Student: A tryptophan on a helix stands out at this site on the target, a nitroreductase family protein from Paenibacillaceae.

The target sequence is: MKLADYLMDWRNVTQFQDRPVARELVLEVLNDAVWAPNHGLREPWRFVYVDQEGMQAMRQLQQPSPAHLLIIAKEDEDPHRRDEDLAAVCCLVANFELLAREKRLGTRRSMPDWIYDPELRKRFGIRPNERIAVVLDLGHIDPAADGTPAAADRISLELL

The starting binder, a nanobody, is: QVQLAESGGGLVQAGGSLRLSCAASGRSISEYNMGWFRQAPGKERDFVAGILASNGTTYYADSVKGRFTITRDNYKNTLYLQMDSLKPEDTAVYYCKGLQVDPRTFDTTSVWGQGTLVTVSS

This is the structural model for those sequences.
């Protein structure tokens, strides 16, 4: 298992409460997450929120969860700007996940193969100069799943 | 849509103080994460200070921490930047910014003021 695979598994929530996620909570966390500094001030992101009414489209695509958020990145024709923009979107996602955790809103991040399917891109309104960067499954989590001391051991290993 | 207008810039000697204002109109400032940025000649626009709409948490660039204070007055619909212990390297055009995710579309909206010049002389 690559180190990146371990880091992804460590962050992803395995269990959500059987409880709806309020649209207003997601907006509150997003409003804070998009404020975090990004290089270049280009703000190369867009969002598609899928609540329980939109869930039919997601049932065959994702594991069940109370809500989904699609994180969209602008794809600049210049490869350098495209890389900078994707990096900025990933920083926004990390900020969203940390801020959501403070409100006991858990995330399950994935980059499933379907985000590249031309028909599904069209269905979700993805433009030719955009991509789905990640899919976030959202749900409330229990506080006890949160504060594990395993982070101390990982820091001593980390990061070279 | 919100409109922002900065004021309070001017010439000040090193070690002095200045207070910038950013008056908002059209929409309430409480709907936005608000911030100050600055642009020195020949440089990119840099973050100075910000305040979150959700809980009022403030953030500062390391270069101004302890010297500058951001505050917000929702009644007057105005953002402030108190700048103390000013240094020549603080010379720049200072800009006010508002940022939110539109609750209807989930699109990001950011709005800038026109800027106010601060010159700090030695």
């Amino acid at each position: 298992m690559k180190l990146a695979d371990y880091l992804m598994d460590w962050r992803n929530v395995t269990q959500f409460q059987d409880r709806p996620v309020a649209r207003e909570l997601v907006l509150e966390v997003l409003n804070d997450a998009v404020w975090a500094p990004n290089h270049g001030l280009r703000e190369p992101w867009r969002f598609v929120y899928v609540d329980q009414e939109g869930m039919q489209a997601m049932r065959q695509l994702q594991q069940p969860s109370p809500a989904h958020l699609l994180i969209i990145a602008k794809e600049d024709e210049d490869p350098h700007r495209r890389d900078e923009d994707l990096a900025a979107v990933c920083c926004l996602v990390a900020n969203f996940e940390l801020l959501a955790r403070e409100k006991r809103l858990g995330t399950r991040r994935s980059m499933p193969d379907w985000i590249y399917d031309p028909e599904l891109r069209k269905r979700f309104g993805i433009r030719p100069n955009e991509r789905i960067a990640v899919v976030l499954d959202l749900g409330h989590i229990d506080p006890a799943a949160d504060g594990t001391p395993a982070a101390a051991d990982r820091i001593s290993l980390e990061l070279l | 849509q919100v409109q922002l207008a900065e004021s309070g810039g001017g010439l000040v000697q090193a070690g002095g103080s200045l207070r910038l204002s950013c008056a908002a109109s059209g929409r309430s400032i409480s709907e936005y994460n608000m911030g100050w940025f600055r642009q020195a000649p020949g440089k990119e626009r840099d973050f100075v200070a910000g305040i979150l709409a959700s809980n009022g948490t403030t953030y500062y660039a390391d270069s101004v921490k302890g010297r500058f204070t951001i505050t917000r007055d929702n009644y007057k619909n105005t953002l402030y930047l108190q700048m103390d212990s000013l240094k020549p390297e603080d010379t720049a055009v200072y800009y006010c910014k508002g940022l939110q995710v539109d609750p209807r579309t989930f699109d990001t909206t950011s709005v800038w003021g026109q800027g106010t010049l601060v010159t700090v002389s030695s």

How do they meet?

Tutor: All structures and outcomes here are predictions, with no measurements behind them. Numbering runs sequentially along each chain, without an antibody scheme. That tryptophan, target W35, lies against binder N33 in CDR1, L52 in CDR2 and L99 in CDR3. Further along CDR3, V101 and F106 cover a patch around target L30, while the nanobody's framework meets target L41. Each design builds on the best so far, the parent.

Student: What does G35Y+S54K+L99I do to the binder?

Tutor: Predicted affinity is lower, so the parent stays. In the parent, binder G35 grazes target W35, S54 hydrogen-bonds to target D32, and L99 rests on target V34 and W35. Tyrosine might crowd the tryptophan, but the design has no reliable pose and no edit can be singled out.

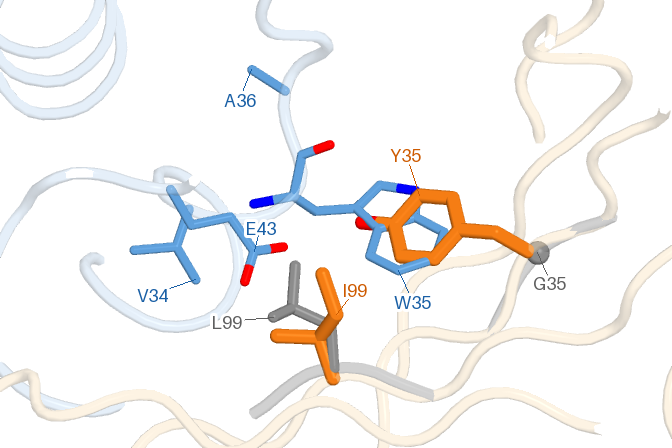
L99I and G35Y laid onto the parent's pose near target V34, W35 and E43, with old side chains gray, new ones orange and target residues blue. Throughout, dashed lines are the polar contacts of just the one model drawn; the description keeps to bonds found in a majority of the models.

Student: And N33M+D107W?

Tutor: Predicted binding is reduced, and the pair is dropped. Binder N33 hydrogen-bonds to the backbone of target N31 and leans on target W35, while D107 in CDR3 only brushes target R46. Methionine cannot replace that hydrogen bond, which may matter, though the new contacts are uncertain and either edit could be responsible.

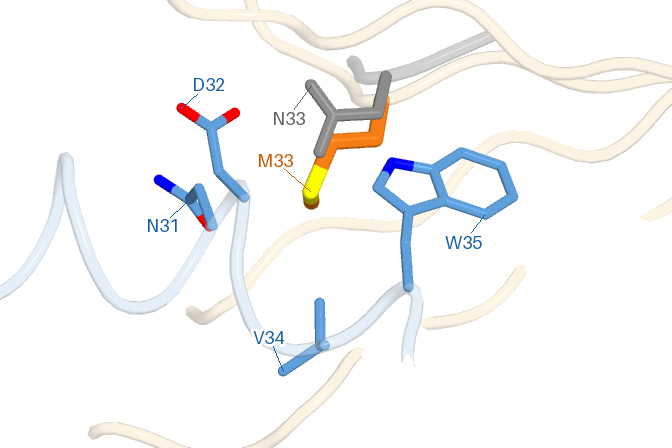
N33M beside target N31, D32, V34 and W35.

Student: What about F106W alone?

Tutor: Predicted affinity is higher, and this becomes the parent. The phenylalanine sits among target R23, L27, L30, F47 and Y49. Tryptophan keeps most of these neighbors, F47 aside, and reaches target V26 and L69, while binder V101 gains contact with target L27. The larger ring probably fills this mostly hydrophobic pocket between helix and strands more completely.

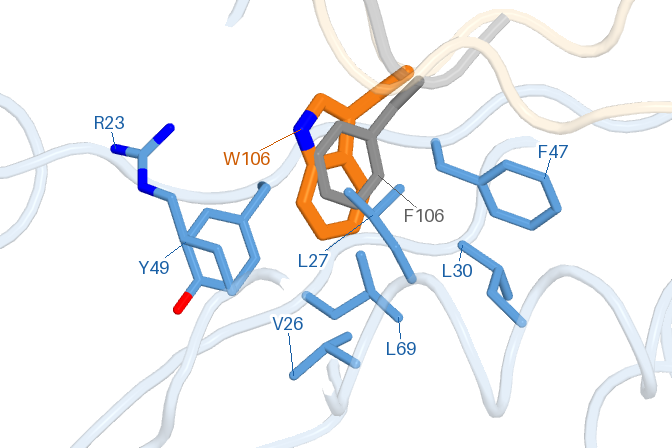
F106W among target R23, V26, L27, L30, F47, Y49 and L69.

Student: How does L52N+V101T+S110Q fare?

Tutor: It is predicted to be severely damaging and is set aside. In the parent, binder L52 touches target W35, S110 hydrogen-bonds to target E43, and V101 nestles among target L27, L30, N31, V34 and F47. The design cannot be placed with confidence. Polar groups on those greasy surfaces plausibly shed water without finding new partners, but the edits are not separated.

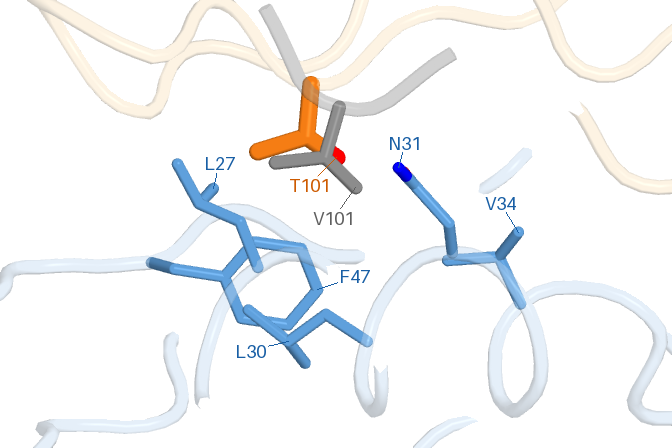
V101T with target L27, L30, N31, V34 and F47.

Student: What happens with D107Y?

Tutor: The predicted effect is negative, so the aspartate stays. It hardly reaches target R46, whereas tyrosine lies against target R46 and R127 and hydrogen-bonds to the latter. The added contacts do not explain the result. Perhaps a negative charge suits this basic patch better.

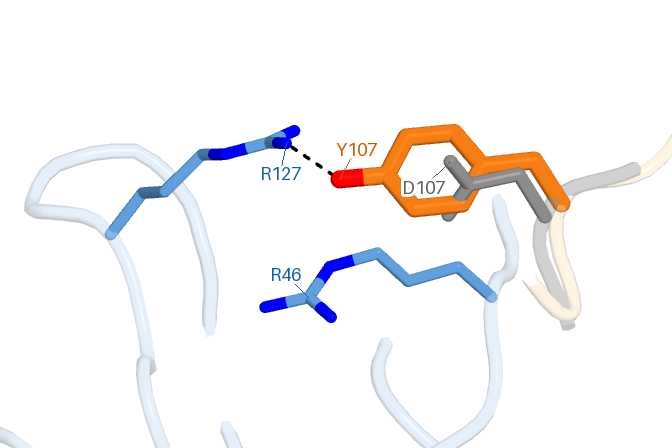
D107Y near target R46 and R127.

Student: And G35Y+P103L+T108L?

Tutor: Predicted affinity is much lower, and the parent stands. The old contacts are all light: binder G35 with target W35, P103 in CDR3 with target L27, and T108 with target V34, E43, W45 and F47. No dependable pose emerges. Added bulk or the loss of proline's rigidity could be responsible. G35Y has now appeared in two unfavorable designs, though never alone.

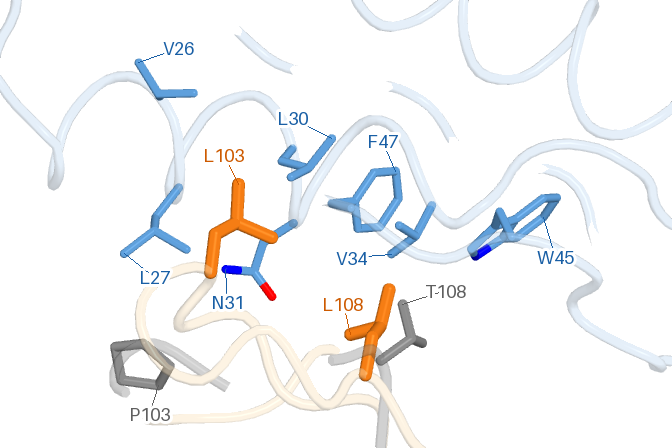
T108L and P103L laid onto the parent's pose, near target L27, V34, W45 and F47.

Student: What comes of K97I+Q100R?

Tutor: Predicted binding is improved, and both CDR3 edits carry forward. Binder K97 gives up a salt bridge to target E43, and the isoleucine just skims target W35. Binder position 100 grazes target N31 before and after, while T108 now settles against target E43. These contacts explain little. Burying lysine may cost more than its salt bridge repays, but neither edit is isolated.

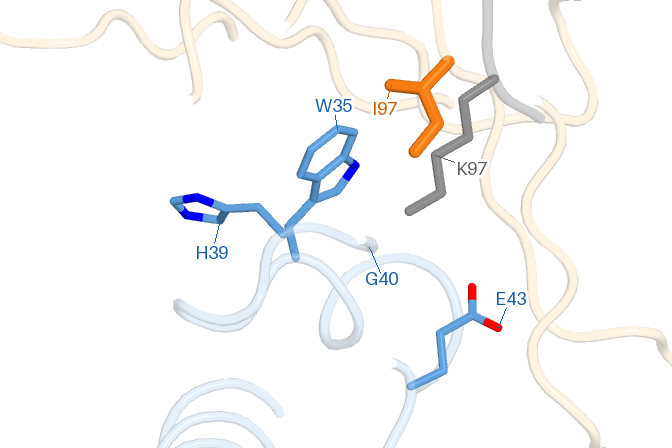
K97I with target W35, H39, G40 and E43.

Student: How about L99V+D107I+T108I?

Tutor: Predicted binding is essentially unchanged, so the parent remains. Binder position 99 shifts from target V34 and E43 to W35, and I107 sits closer against target R46. Binder I108 trades threonine's contact with target E43 and hydrogen bond to W45 for packing on V34, W45 and F47. Backbone hydrogen bonds form to target W45 and F47, but binder S110 loses its bond to target E43. Gains and losses may cancel.

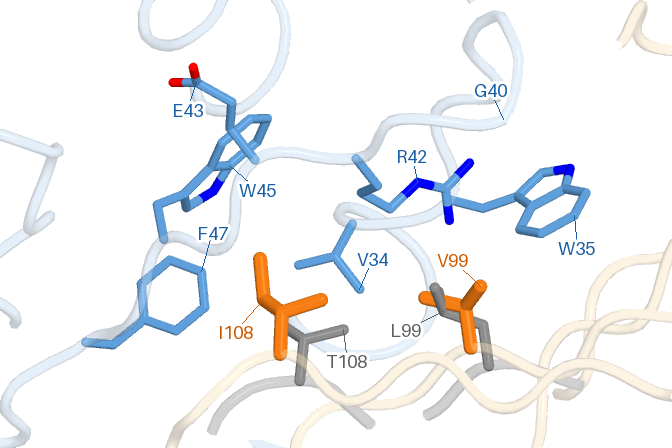
T108I and L99V near target V34, W35, E43, W45 and F47.

Student: What does T57K+Y59E+T105I do?

Tutor: It is predicted to be advantageous and becomes the parent. None of the old residues touches the target consistently. In CDR2, K57 now hydrogen-bonds to the backbone of target L157, and E59 rests against target H39 and hydrogen-bonds to it. Binder I105 still has no lasting contact.

Elsewhere, binder D107 gains a salt bridge to target K74, W106 a backbone hydrogen bond with target F47, and P103 contact with target L27, while T108 loses its hydrogen bond to target W45. A wider polar rim may be the benefit, though credit belongs to the set.

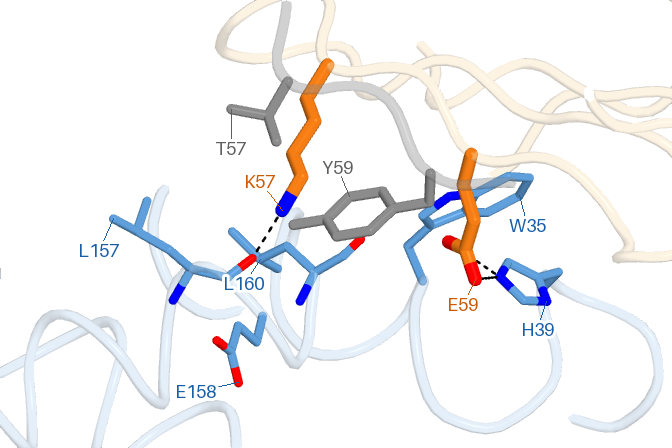
Y59E and T57K with target W35, H39, L157 and L160.

Student: And T108R?

Tutor: The predicted effect is strongly negative, so threonine is kept. It fits against target V34, E43 and W45, whereas arginine retains only E43. Opposite charges look attractive, but this spot seems to need a compact side chain that can meet its hydrophobic neighbors.

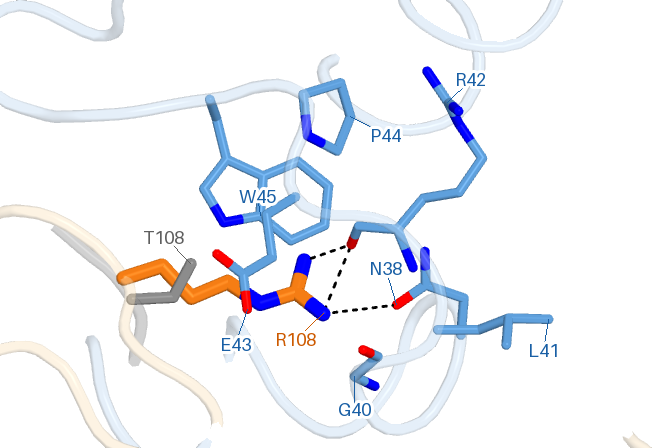
T108R near target N38, L41, E43 and W45.

Student: What about G50L?

Tutor: Predicted affinity is far lower, and glycine stays. This CDR2 position goes from scarcely touching target W35 to pressing against it. Binder L52 loses contact with target D32, although V101 gains target F47 and T108 hydrogen-bonds to target E43. Glycine probably leaves room for the tryptophan, so filling that space may disturb the surrounding fit.

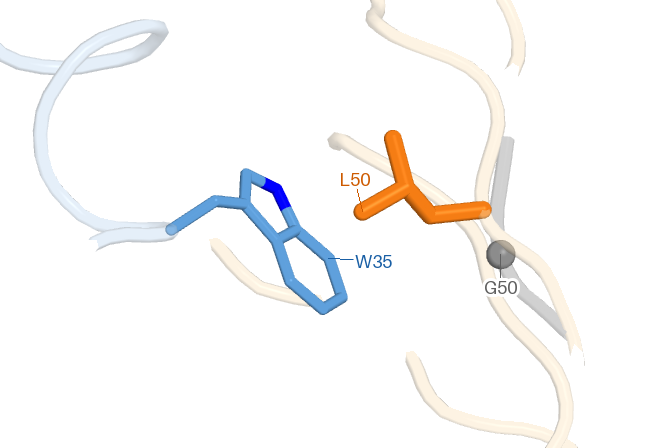
G50L beside target W35.

Student: How does S28D+I29A compare?

Tutor: The pair is predicted to be tolerated, without a gain, and is not adopted. Neither CDR1 position holds a contact with the target before or after, which may be why. The backbone of binder E31 picks up a hydrogen bond to target N31, to no evident benefit.

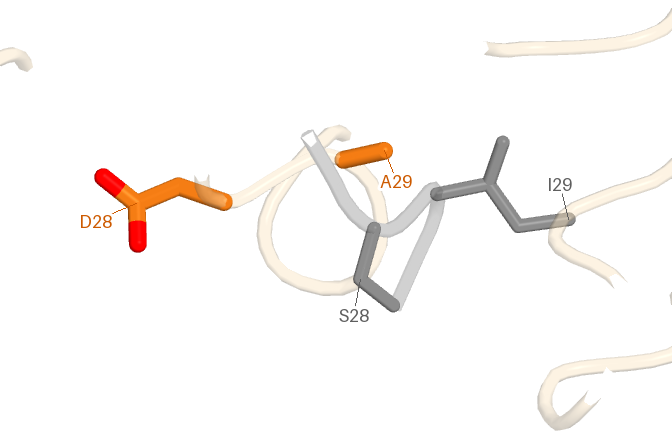
S28D and I29A, with the parent laid onto the new pose and no target residue close enough to draw.

Student: And I97L?

Tutor: Predicted affinity is about the same, so isoleucine remains. It lies against target G40, while leucine meets target W35 instead, and binder V101 gains target F47. Either aliphatic shape appears to suit this position.

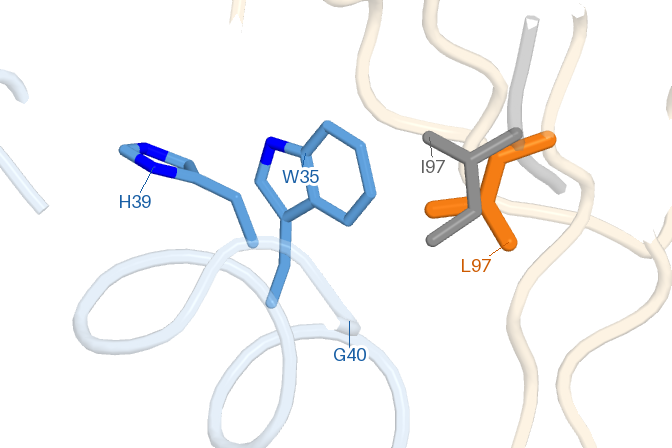
I97L with target W35, H39 and G40.

Student: What happens with I29A+N55T+T109I?

Tutor: The predicted effect is roughly neutral, and the parent is retained. These positions lie in CDR1, CDR2 and CDR3 respectively, yet neither the old nor the new residues engage the target steadily. Belonging to a binding loop does not put a side chain in the interface.

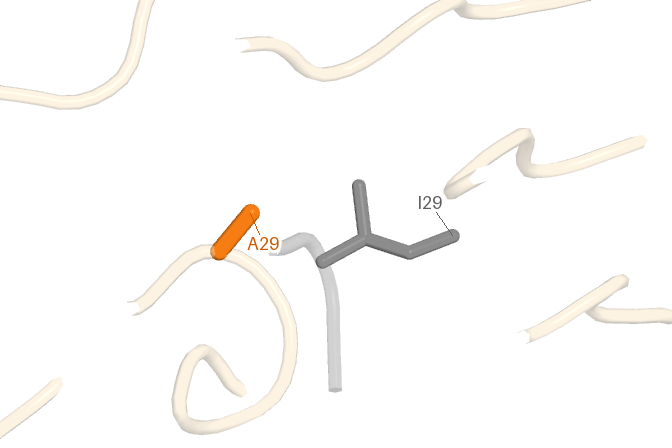
I29A, with no target residue near enough to show.

Student: What of L52W+S54A+K57N?

Tutor: Predicted binding is sharply reduced, and none is kept. Binder W52 touches target D32 and W35, as leucine does. Alanine loses the serine's hydrogen bond to target D32, and the shorter asparagine loses the lysine's bond to the backbone of target L157. Removing these polar anchors is a likely cause, though tryptophan's bulk may contribute.

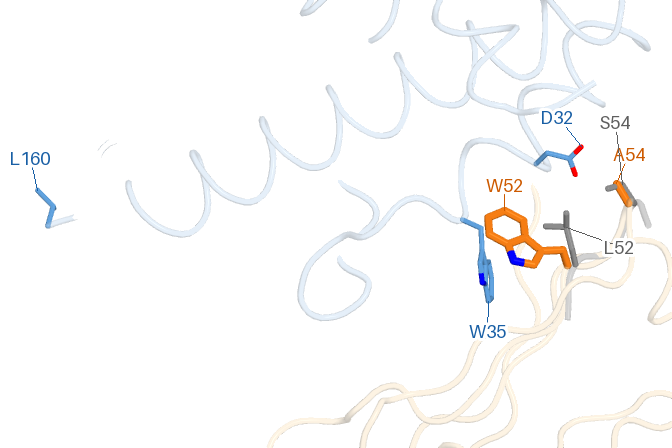
L52W and S54A near target D32, W35 and L160.

Student: And K57R+L99Y+D107V?

Tutor: This is predicted to be damaging, so the parent holds. Binder R57 does not keep the bond to target L157. Binder Y99 retains target V34, W35 and G40 but loses E43, and V107 still touches target R46 but cannot form the salt bridge to K74. Binder V101 gains packing, while P103 loses target L27. The lost polar links may outweigh the gain, but the edits cannot be judged separately.

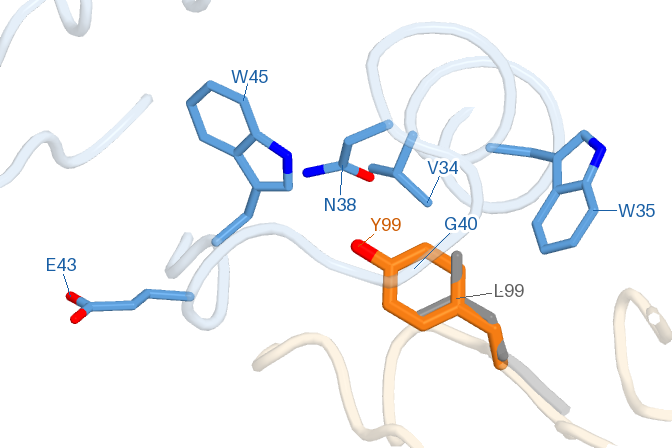
L99Y among target V34, W35, G40 and E43.

Student: Which design is best overall?

Tutor: The one carrying T57K+Y59E+K97I+Q100R+T105I+F106W. Its predicted affinity is much higher than the starting nanobody's, and its interface is modelled with confidence.

Its sequence is: QVQLAESGGGLVQAGGSLRLSCAASGRSISEYNMGWFRQAPGKERDFVAGILASNGKTEYADSVKGRFTITRDNYKNTLYLQMDSLKPEDTAVYYCIGLRVDPRIWDTTSVWGQGTLVTVSS

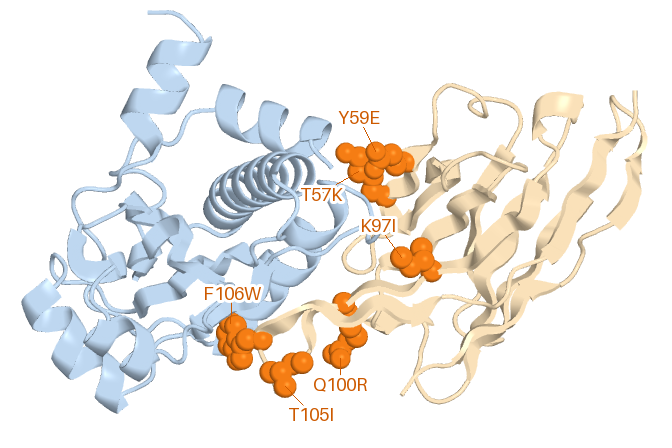
The whole final complex, with the target pale blue, the binder pale orange and side chains that differ from the start as orange spheres.

Student: So what does this target want from a binder?

Tutor: The predictions favor a fitted hydrophobic center with a polar rim. The clearest preference, shown by an edit made alone, is tryptophan at binder 106, in the pocket around target V26, L30, Y49 and L69. Binder L52, L99 and V101 supply aliphatic cover for the helix bearing target V34 and W35, with isoleucine or leucine at binder 97 and a compact residue such as threonine at 108. Framework aromatics F37, F47 and W112 cover target H39 and L41.

At the rim, the favored design pairs binder N33, S54, K57, E59 and D107 with target N31, D32, L157, H39 and K74 respectively, although most of that evidence comes from combined edits. Binder positions 28, 29, 55 and 109 appear permissive.

The predictions disfavor leucine in place of binder G50, arginine at 108 and tyrosine at 107. Less certainly, they argue against bulk at binder G35, polar replacements at 52 and 101, and removing the hydrogen bonds made by CDR2.